Minibinder design against a DNA-binding protein from Niallia

A tyrosine is the only aromatic residue at this site on the target, a DNA-binding protein from Niallia. It sits on a helix among leucines and isoleucines, with a short strand and several charged residues nearby.

Target sequence, possibly a single domain of the protein: MISISNEKELRSYIQDQLLFTSEAAELLECSRQAISLAVKNGTLEPVKDTGKERLFLRSDINAYKERRSRK

Starting binder, 92 residues: SKKERIVNSVAMLFLAAVLKVAERNGVTEFDIVIPAKDLEEFADKITKGLKKGDTKALIKIIRKFMEKNVRGFSEKEKNEVIEELIKSLLSQ

Predicted complex (target, then binder):
């Protein structure tokens, strides 16, 4: 269930769920180059790619982090 | 799962389109209420419409979804959301 009643709530919801490459790198504690390699290898998939800027789902980044931590 | 990822991606692209139109038009108050079942159905229909390359179908799918799940936007603003979302979907 998604329930949003104003612009501030909508912006916060989106910001909580979407990460730019730099934010993904911060969460994963890795370089931007490591993110790019993961995308090239197909182990991460951006939800949107606007040329030089990529957007990732927070859930995808968290899942990727957990996979790497176990190994 | 792949299905969950597609549903989440479509949801985020839709909400981003709504935010963009809200900012453009100064709309600060509205209601978006999307049951999980409605979102799953929407994502499935969007995926099928994209596979077929049927833009007219995509417009109808998005309009119907907005009519059910979104309040506080004018018809012009709803049309703008439809346009923004289709643009985002086709640029994927």
């Amino acid at each position: 269930m998604i329930s949003i009643s104003n612009e501030k709530e909508l912006r916060s919801y989106i910001q909580d769920q979407l990460l730019f490459t730099s934010e993904a790198a911060e969460l994963l504690e890795c370089s931007r180059q490591a993110i790019s390699l993961a995308v090239k290898n197909g182990t991460l998939e951006p939800v949107k790619d606007t040329g030089k800027e990529r957007l990732f789902l927070r859930s995808d980044i968290n899942a990727y982090k957990e996979r790497r931590s176990r190994k | 799962s792949k299905k969950e990822r597609i549903v989440n991606s479509v949801a985020m692209l839709f909400l981003a389109a709504v935010l963009k139109v809200a900012e453009r038009n100064g709309v600060t108050e509205f209601d978006i209420v999307i049951p999980a079942k409605d979102l799953e159905e929407f994502a499935d229909k969007i995926t099928k419409g994209l596979k077929k390359g049927d833009t007219k179908a995509l417009i109808k799918i998005i309009r119907k979804f907005m009519e059910k799940n979104v309040r506080g936007f004018s018809e012009k603003e709803k049309n703008e959301v439809i346009e923004e979302l289709i643009k985002s979907l086709l640029s994927q």

Structures and outcomes are all computed, with each effect inferred by comparing predicted interfaces, and none is measured.

At the start, the binder's first helix lies against target L10, Y13, I14, Q17, L18 and L57. A binder loop and strand, at positions 28 to 34, make backbone hydrogen bonds with target I2, I4, S5 and E7. Every mutation is in the binder, and each mutant is compared with the parent sequence, meaning the best design so far.

Mutant 1. R to L at position 5 and L to F at position 19, both in the first helix, are predicted to diminish binding. Binder R5 forms salt bridges with target E45 and D60 and a hydrogen bond to the E45 backbone, whereas leucine only rests against D60. F19 adds target E7 to the old contacts with L10, R11 and I14. The lost charge pairing is a plausible cause, though the two mutations are not separated. The parent sequence stays.

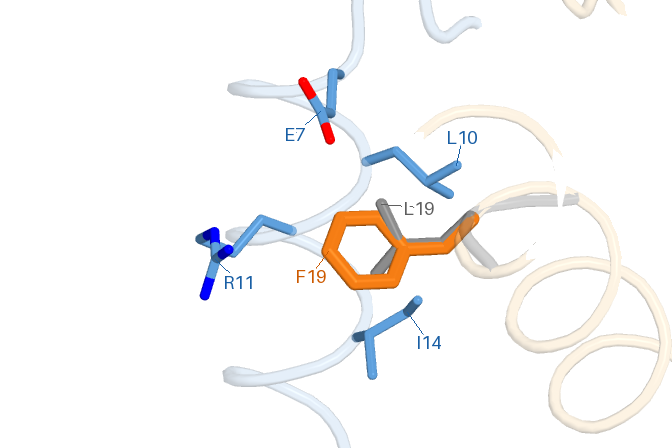
L to F at position 19 near target E7, L10, R11 and I14, with the old binder laid onto the new pose, the old side chain gray, the new one orange and target residues blue. Only one of the repeated predictions is pictured each time, with dashes for its possible hydrogen bonds; the discussion ignores those that don't recur across predictions.

Mutant 2. With I to F at position 32, in the strand, the modelled interface deteriorates. The backbone hydrogen bond to target I4 survives, but the side chain trades target L10 for I4. Binder L15 also loses target I4, and binder I34 loses its packing on target I2. The ring probably crowds a cluster suited to a smaller side chain, and it is not kept.

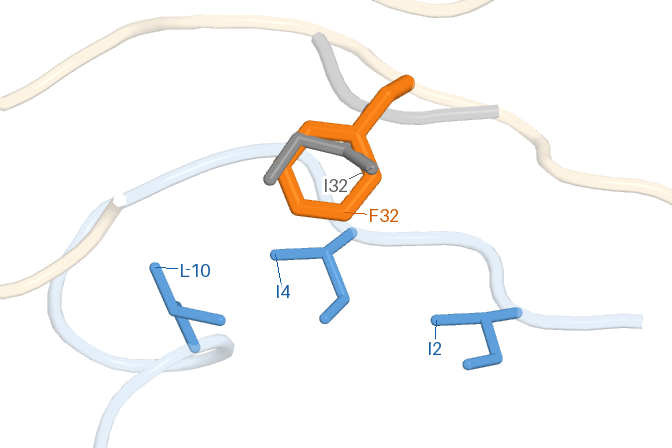
I to F at position 32, with target I2, I4 and L10.

Mutant 3. N to R at position 8 and M to F at position 12, both in the first helix, are predicted to boost binding. Binder N8 hardly reaches the target, while the longer, positive R8 lies against target S59 and forms a salt bridge with D60. F12 keeps target Q17, L18 and L57, and exchanges Y13 for I14 and V47. Either charge pairing or broader hydrophobic contact could explain the gain. This mutant becomes the parent sequence.

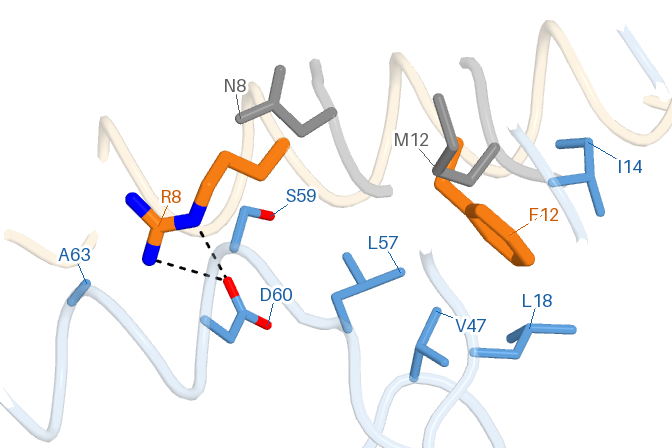
N to R at position 8 and M to F at position 12, with target I14, L18, V47, L57, S59 and D60.

Mutant 4. V to I at position 27 and D to N at position 31 leave predicted binding essentially unchanged. Before and after, these loop residues only graze the target, position 27 at E7 and position 31 at I4 and S5. Binder F30 loses its backbone hydrogen bond to target S5 at no evident cost. Neither mutation is adopted.

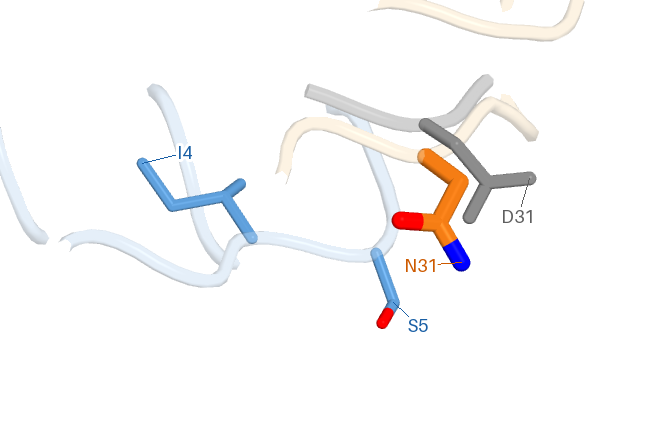
D to N at position 31, beside target I4 and S5.

Mutant 5. After A to W at position 11, in the first helix, predicted binding is much weaker. The alanine only brushes target I2. Tryptophan packs against I2 and Y13 and hydrogen-bonds to Y13, while binder L15 loses target I2 and gains I14. The added contacts do not explain the drop, though so large a ring may disturb the fit of the helix. Alanine stays.

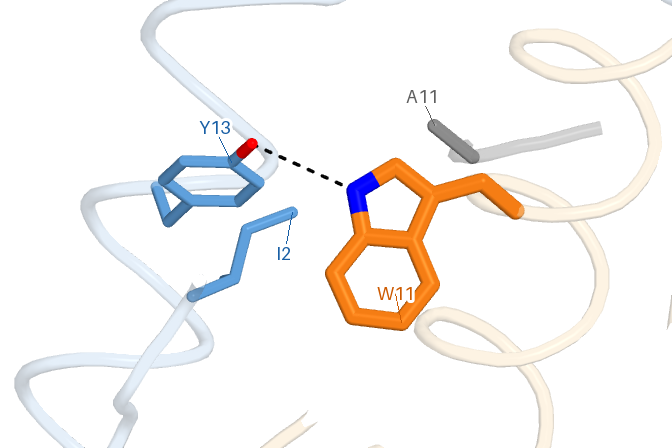
A to W at position 11, with target I2 and Y13.

Mutant 6. The combination of F to Y at position 30 and L to A at position 39 scores below the parent sequence. In the loop, Y30 still lies against target N6, E7 and L10 but loses both the packing and the backbone hydrogen bond that F30 makes with S5. In the second helix, A39 gives up a faint contact with target I2. The added hydroxyl or the loss of leucine's bulk could be responsible, and both mutations are dropped.

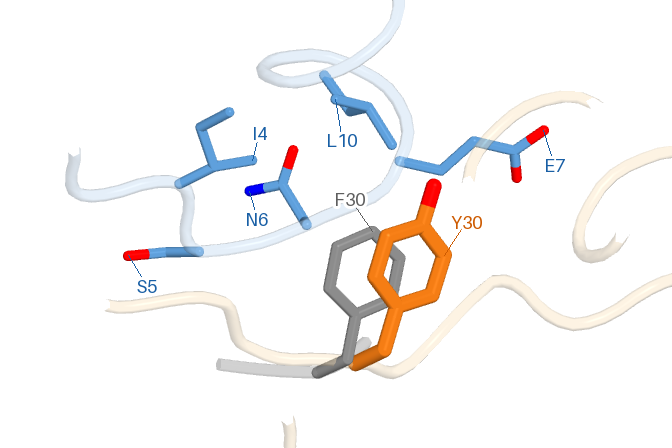
F to Y at position 30, with target I4, S5, N6, E7 and L10.

Mutant 7. L to F at position 19 and E to N at position 23, both in the first helix, perform about as well as the parent sequence in silico. F19 keeps target L10 and R11 and exchanges I14 for E7. N23 removes a salt bridge with target R11, but also an unfavorable approach to the negative E7, so these effects may cancel. The result hints that position 5 matters more than position 19 in mutant 1. The parent sequence is retained.

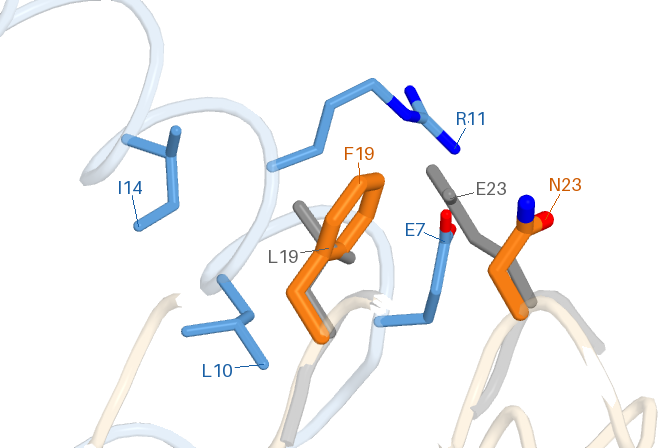
L to F at position 19 and E to N at position 23, with target E7, L10, R11 and I14.

Mutant 8. With T to N at position 28 and F to R at position 30, the modelled interface deteriorates sharply. In the parent sequence, these loop residues make backbone hydrogen bonds to target E7 and S5, and F30 covers target L10. The mutant cannot be placed reliably on the target, so its contacts are unknown. A charge beside L10 or a reshaped loop might be the cause. It is discarded.

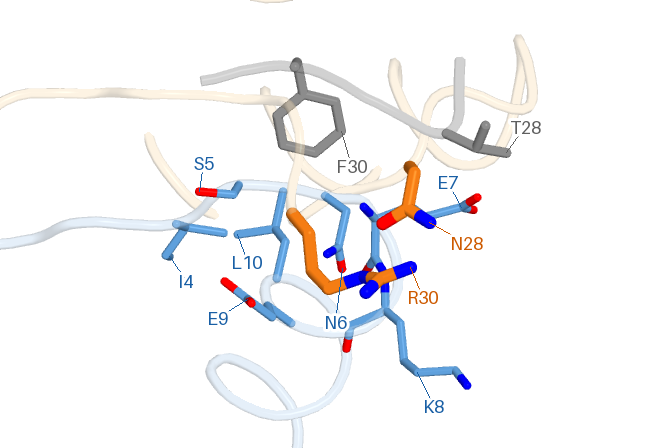
T to N at position 28 and F to R at position 30, laid onto the earlier design's pose beside target residues I4 through L10.

Mutant 9. R to V at position 5 together with E to V at position 23 underperforms in silico. Binder R5 is only loosely in touch with target E45 and D60 in this parent sequence, and V5 meets target A63 instead. V23 packs against target E7 but has no salt bridge to R11. Losing charge near these acidic and basic residues may matter, as may valine's poor fit to a helix. Neither valine is kept.

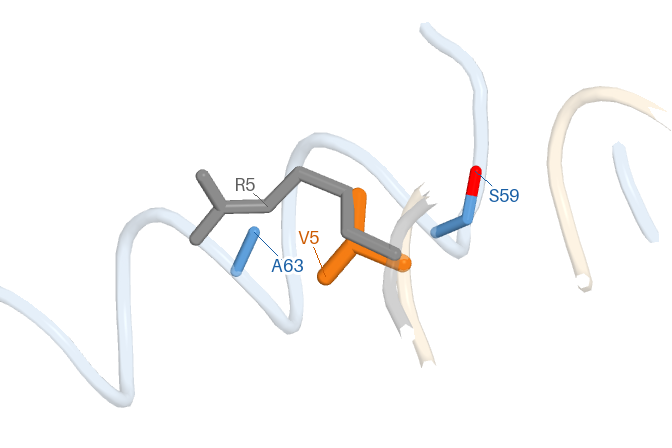
R to V at position 5 near target S59 and A63, with the old binder laid onto the new pose.

Mutant 10. V to I at position 33 makes no appreciable difference to predicted binding. Both side chains suit a strand, and both merely skim target M1, I2 and S3, so the extra carbon seems to have little to pack against. The parent sequence stands.

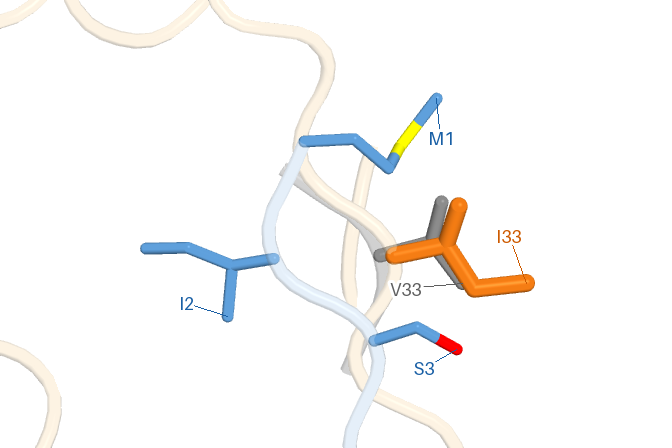
V to I at position 33, with target M1, I2 and S3.

Mutant 11. With F to L at position 12 and F to M at position 30, the modelled interface improves. L12 keeps target Q17 and L18 and picks up Y13, giving up I14, V47 and L57. M30 retains the backbone hydrogen bond to target S5 and packs on N6 and E7, but no longer on L10. Binder R5 regains its hydrogen bond to the target E45 backbone, and both R5 and R8 meet target L57, although R8 loses its salt bridge to D60. Smaller side chains may let the binder settle better, but neither can be credited alone. Both enter the parent sequence.

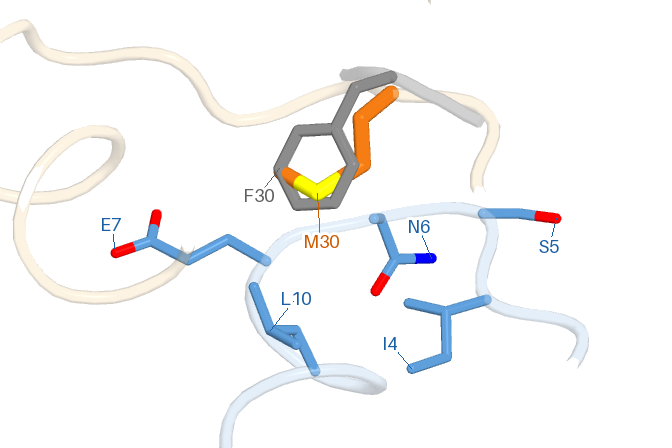
F to M at position 30 near target I4, S5, N6, E7 and L10, with the old binder laid onto the new pose.

Mutant 12. Predicted binding is weaker with M to Q at position 30. Glutamine still lies against target N6 and E7, but the backbone hydrogen bond moves from target S5 to N6. Farther away, binder L13 and S88 lose contact with target K48. Since the two side chains are similar in length, the result suggests a preference for nonpolar character here. Methionine remains.

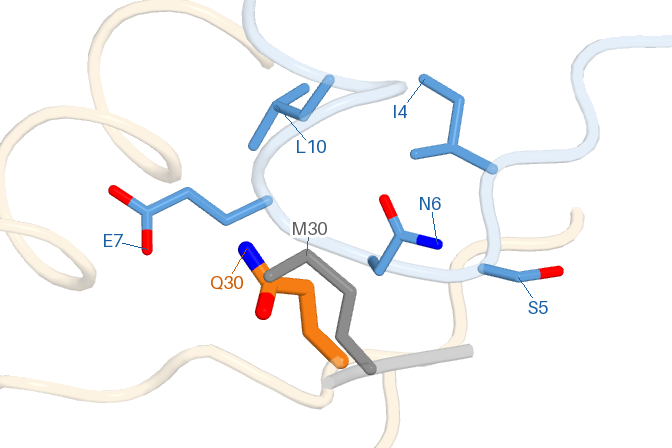
M to Q at position 30, with target I4, S5, N6, E7 and L10.

Mutant 13. R to F at position 8 plus I to L at position 32 scores far below the parent sequence. F8 keeps target L57 and adds Q17, but removes a positive charge near target D60. L32 preserves both packing and backbone bonding with target I4, yet binder I34 loses its packing on target I2, as in mutant 2. The strand may depend on isoleucine's shape, though these modest contact changes do not fully explain so large a drop. Both mutations are set aside.

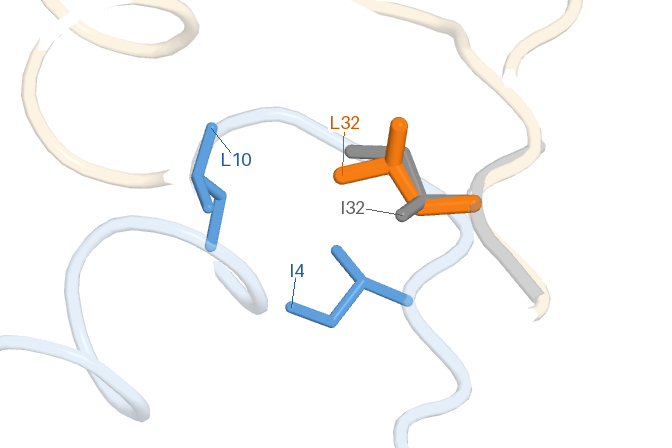
I to L at position 32 near target I4 and L10, with the old binder laid onto the new pose.

Mutant 14. A to R at position 16, in the first helix, outperforms the parent sequence in silico. The alanine is only marginally in contact with target I14. Arginine reaches across to pack on target L55 and form a salt bridge with E53. These gains appear to outweigh the repulsion expected as binder R16 and K20 come close to target K48. The mutation is carried forward.

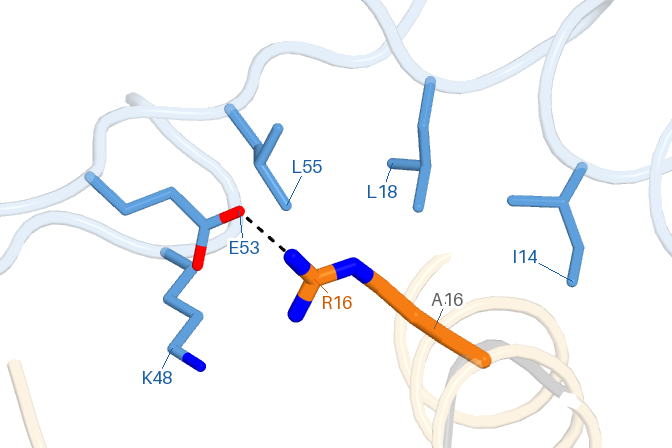
A to R at position 16, with target I14, L18, K48, E53 and L55.

Mutant 15. D to N at position 31 and S to D at position 88 score level with the parent sequence. Loop position 31 stays at the fringe of target I4. In the fourth helix, D88 turns a glancing contact with target K48 into a salt bridge, which may gain little over the interactions both charges already have with water. Neither mutation is taken up.

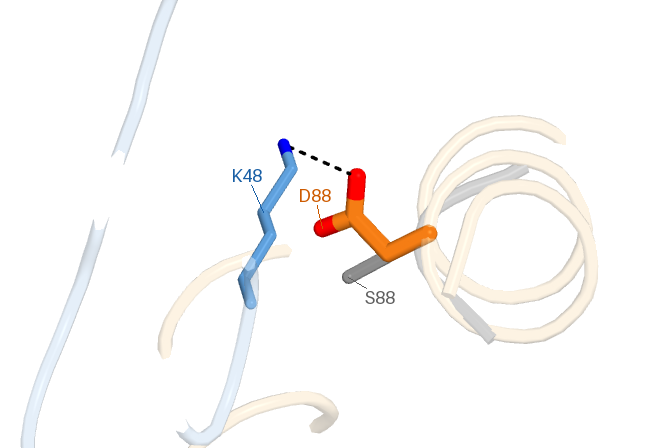
S to D at position 88, with target K48.

Mutant 16. The modelled interface holds steady with S to A at position 9 and V to I at position 27. In the first helix, alanine packs on target V47 as serine does, so the hydroxyl seems dispensable. Loop position 27 again only brushes target E7. The parent sequence is unchanged.

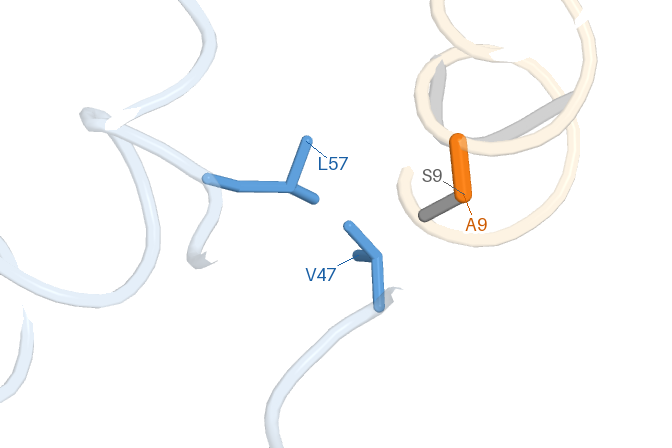
S to A at position 9, with target V47 and L57.

Mutant 17. L to P at position 15 and V to I at position 18, both in the first helix, are predicted to diminish binding greatly. Binder L15 spans target I2, I4, L10, Y13 and I14, whereas proline keeps only Y13 and I14. I18 packs on target L10 just as valine does. Proline is the likelier cause, since it both removes central packing and tends to kink a helix, but it is not tested alone. The mutant is not kept.

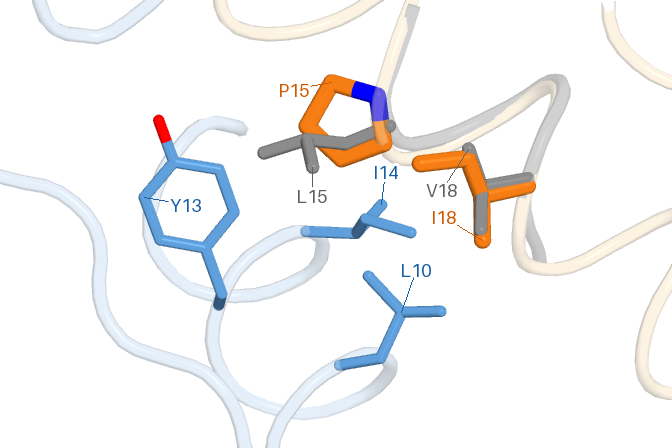
L to P at position 15 and V to I at position 18 near target L10, Y13 and I14, with the old binder laid onto the new pose.

The best design overall is mutant 14, which scores far above the start and has a confidently predicted interface. It carries N to R at position 8, M to L at position 12, A to R at position 16 and F to M at position 30.

Final binder: SKKERIVRSVALLFLRAVLKVAERNGVTEMDIVIPAKDLEEFADKITKGLKKGDTKALIKIIRKFMEKNVRGFSEKEKNEVIEELIKSLLSQ

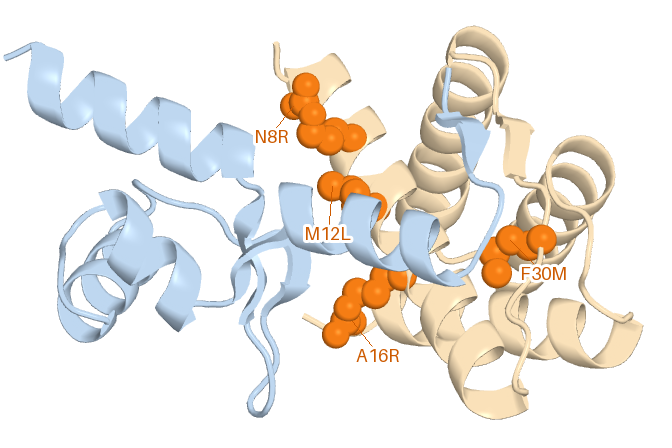
The whole final complex, with the target pale blue, the binder pale orange and side chains that differ from the start as orange spheres.

The predictions favor aliphatic side chains of moderate size against the target's hydrophobic surface. Binder L15 sits at the center, V18 and L19 cover target L10, and L12 meets target Y13, Q17 and L18. Alongside them, binder positions 28, 30, 32 and 34 bond through their backbones to target E7, S5, I4 and I2, with methionine favored at 30 and isoleucine at 32.

Around this core, the predictions favor arginine at binder position 16, reaching target E53 and L55. They also support keeping R5 toward target E45 and D60, and R8 toward L57 and S59, although those two positions are only changed alongside others. Conservative changes at binder positions 9, 27, 31 and 33 offer little, as does an aspartate at 88.

The clearest things to avoid are tryptophan at binder position 11, phenylalanine at 32 and glutamine at 30. Paired mutations also warn against proline at 15 and arginine at 30. On this target, added contacts do not by themselves mean stronger predicted binding.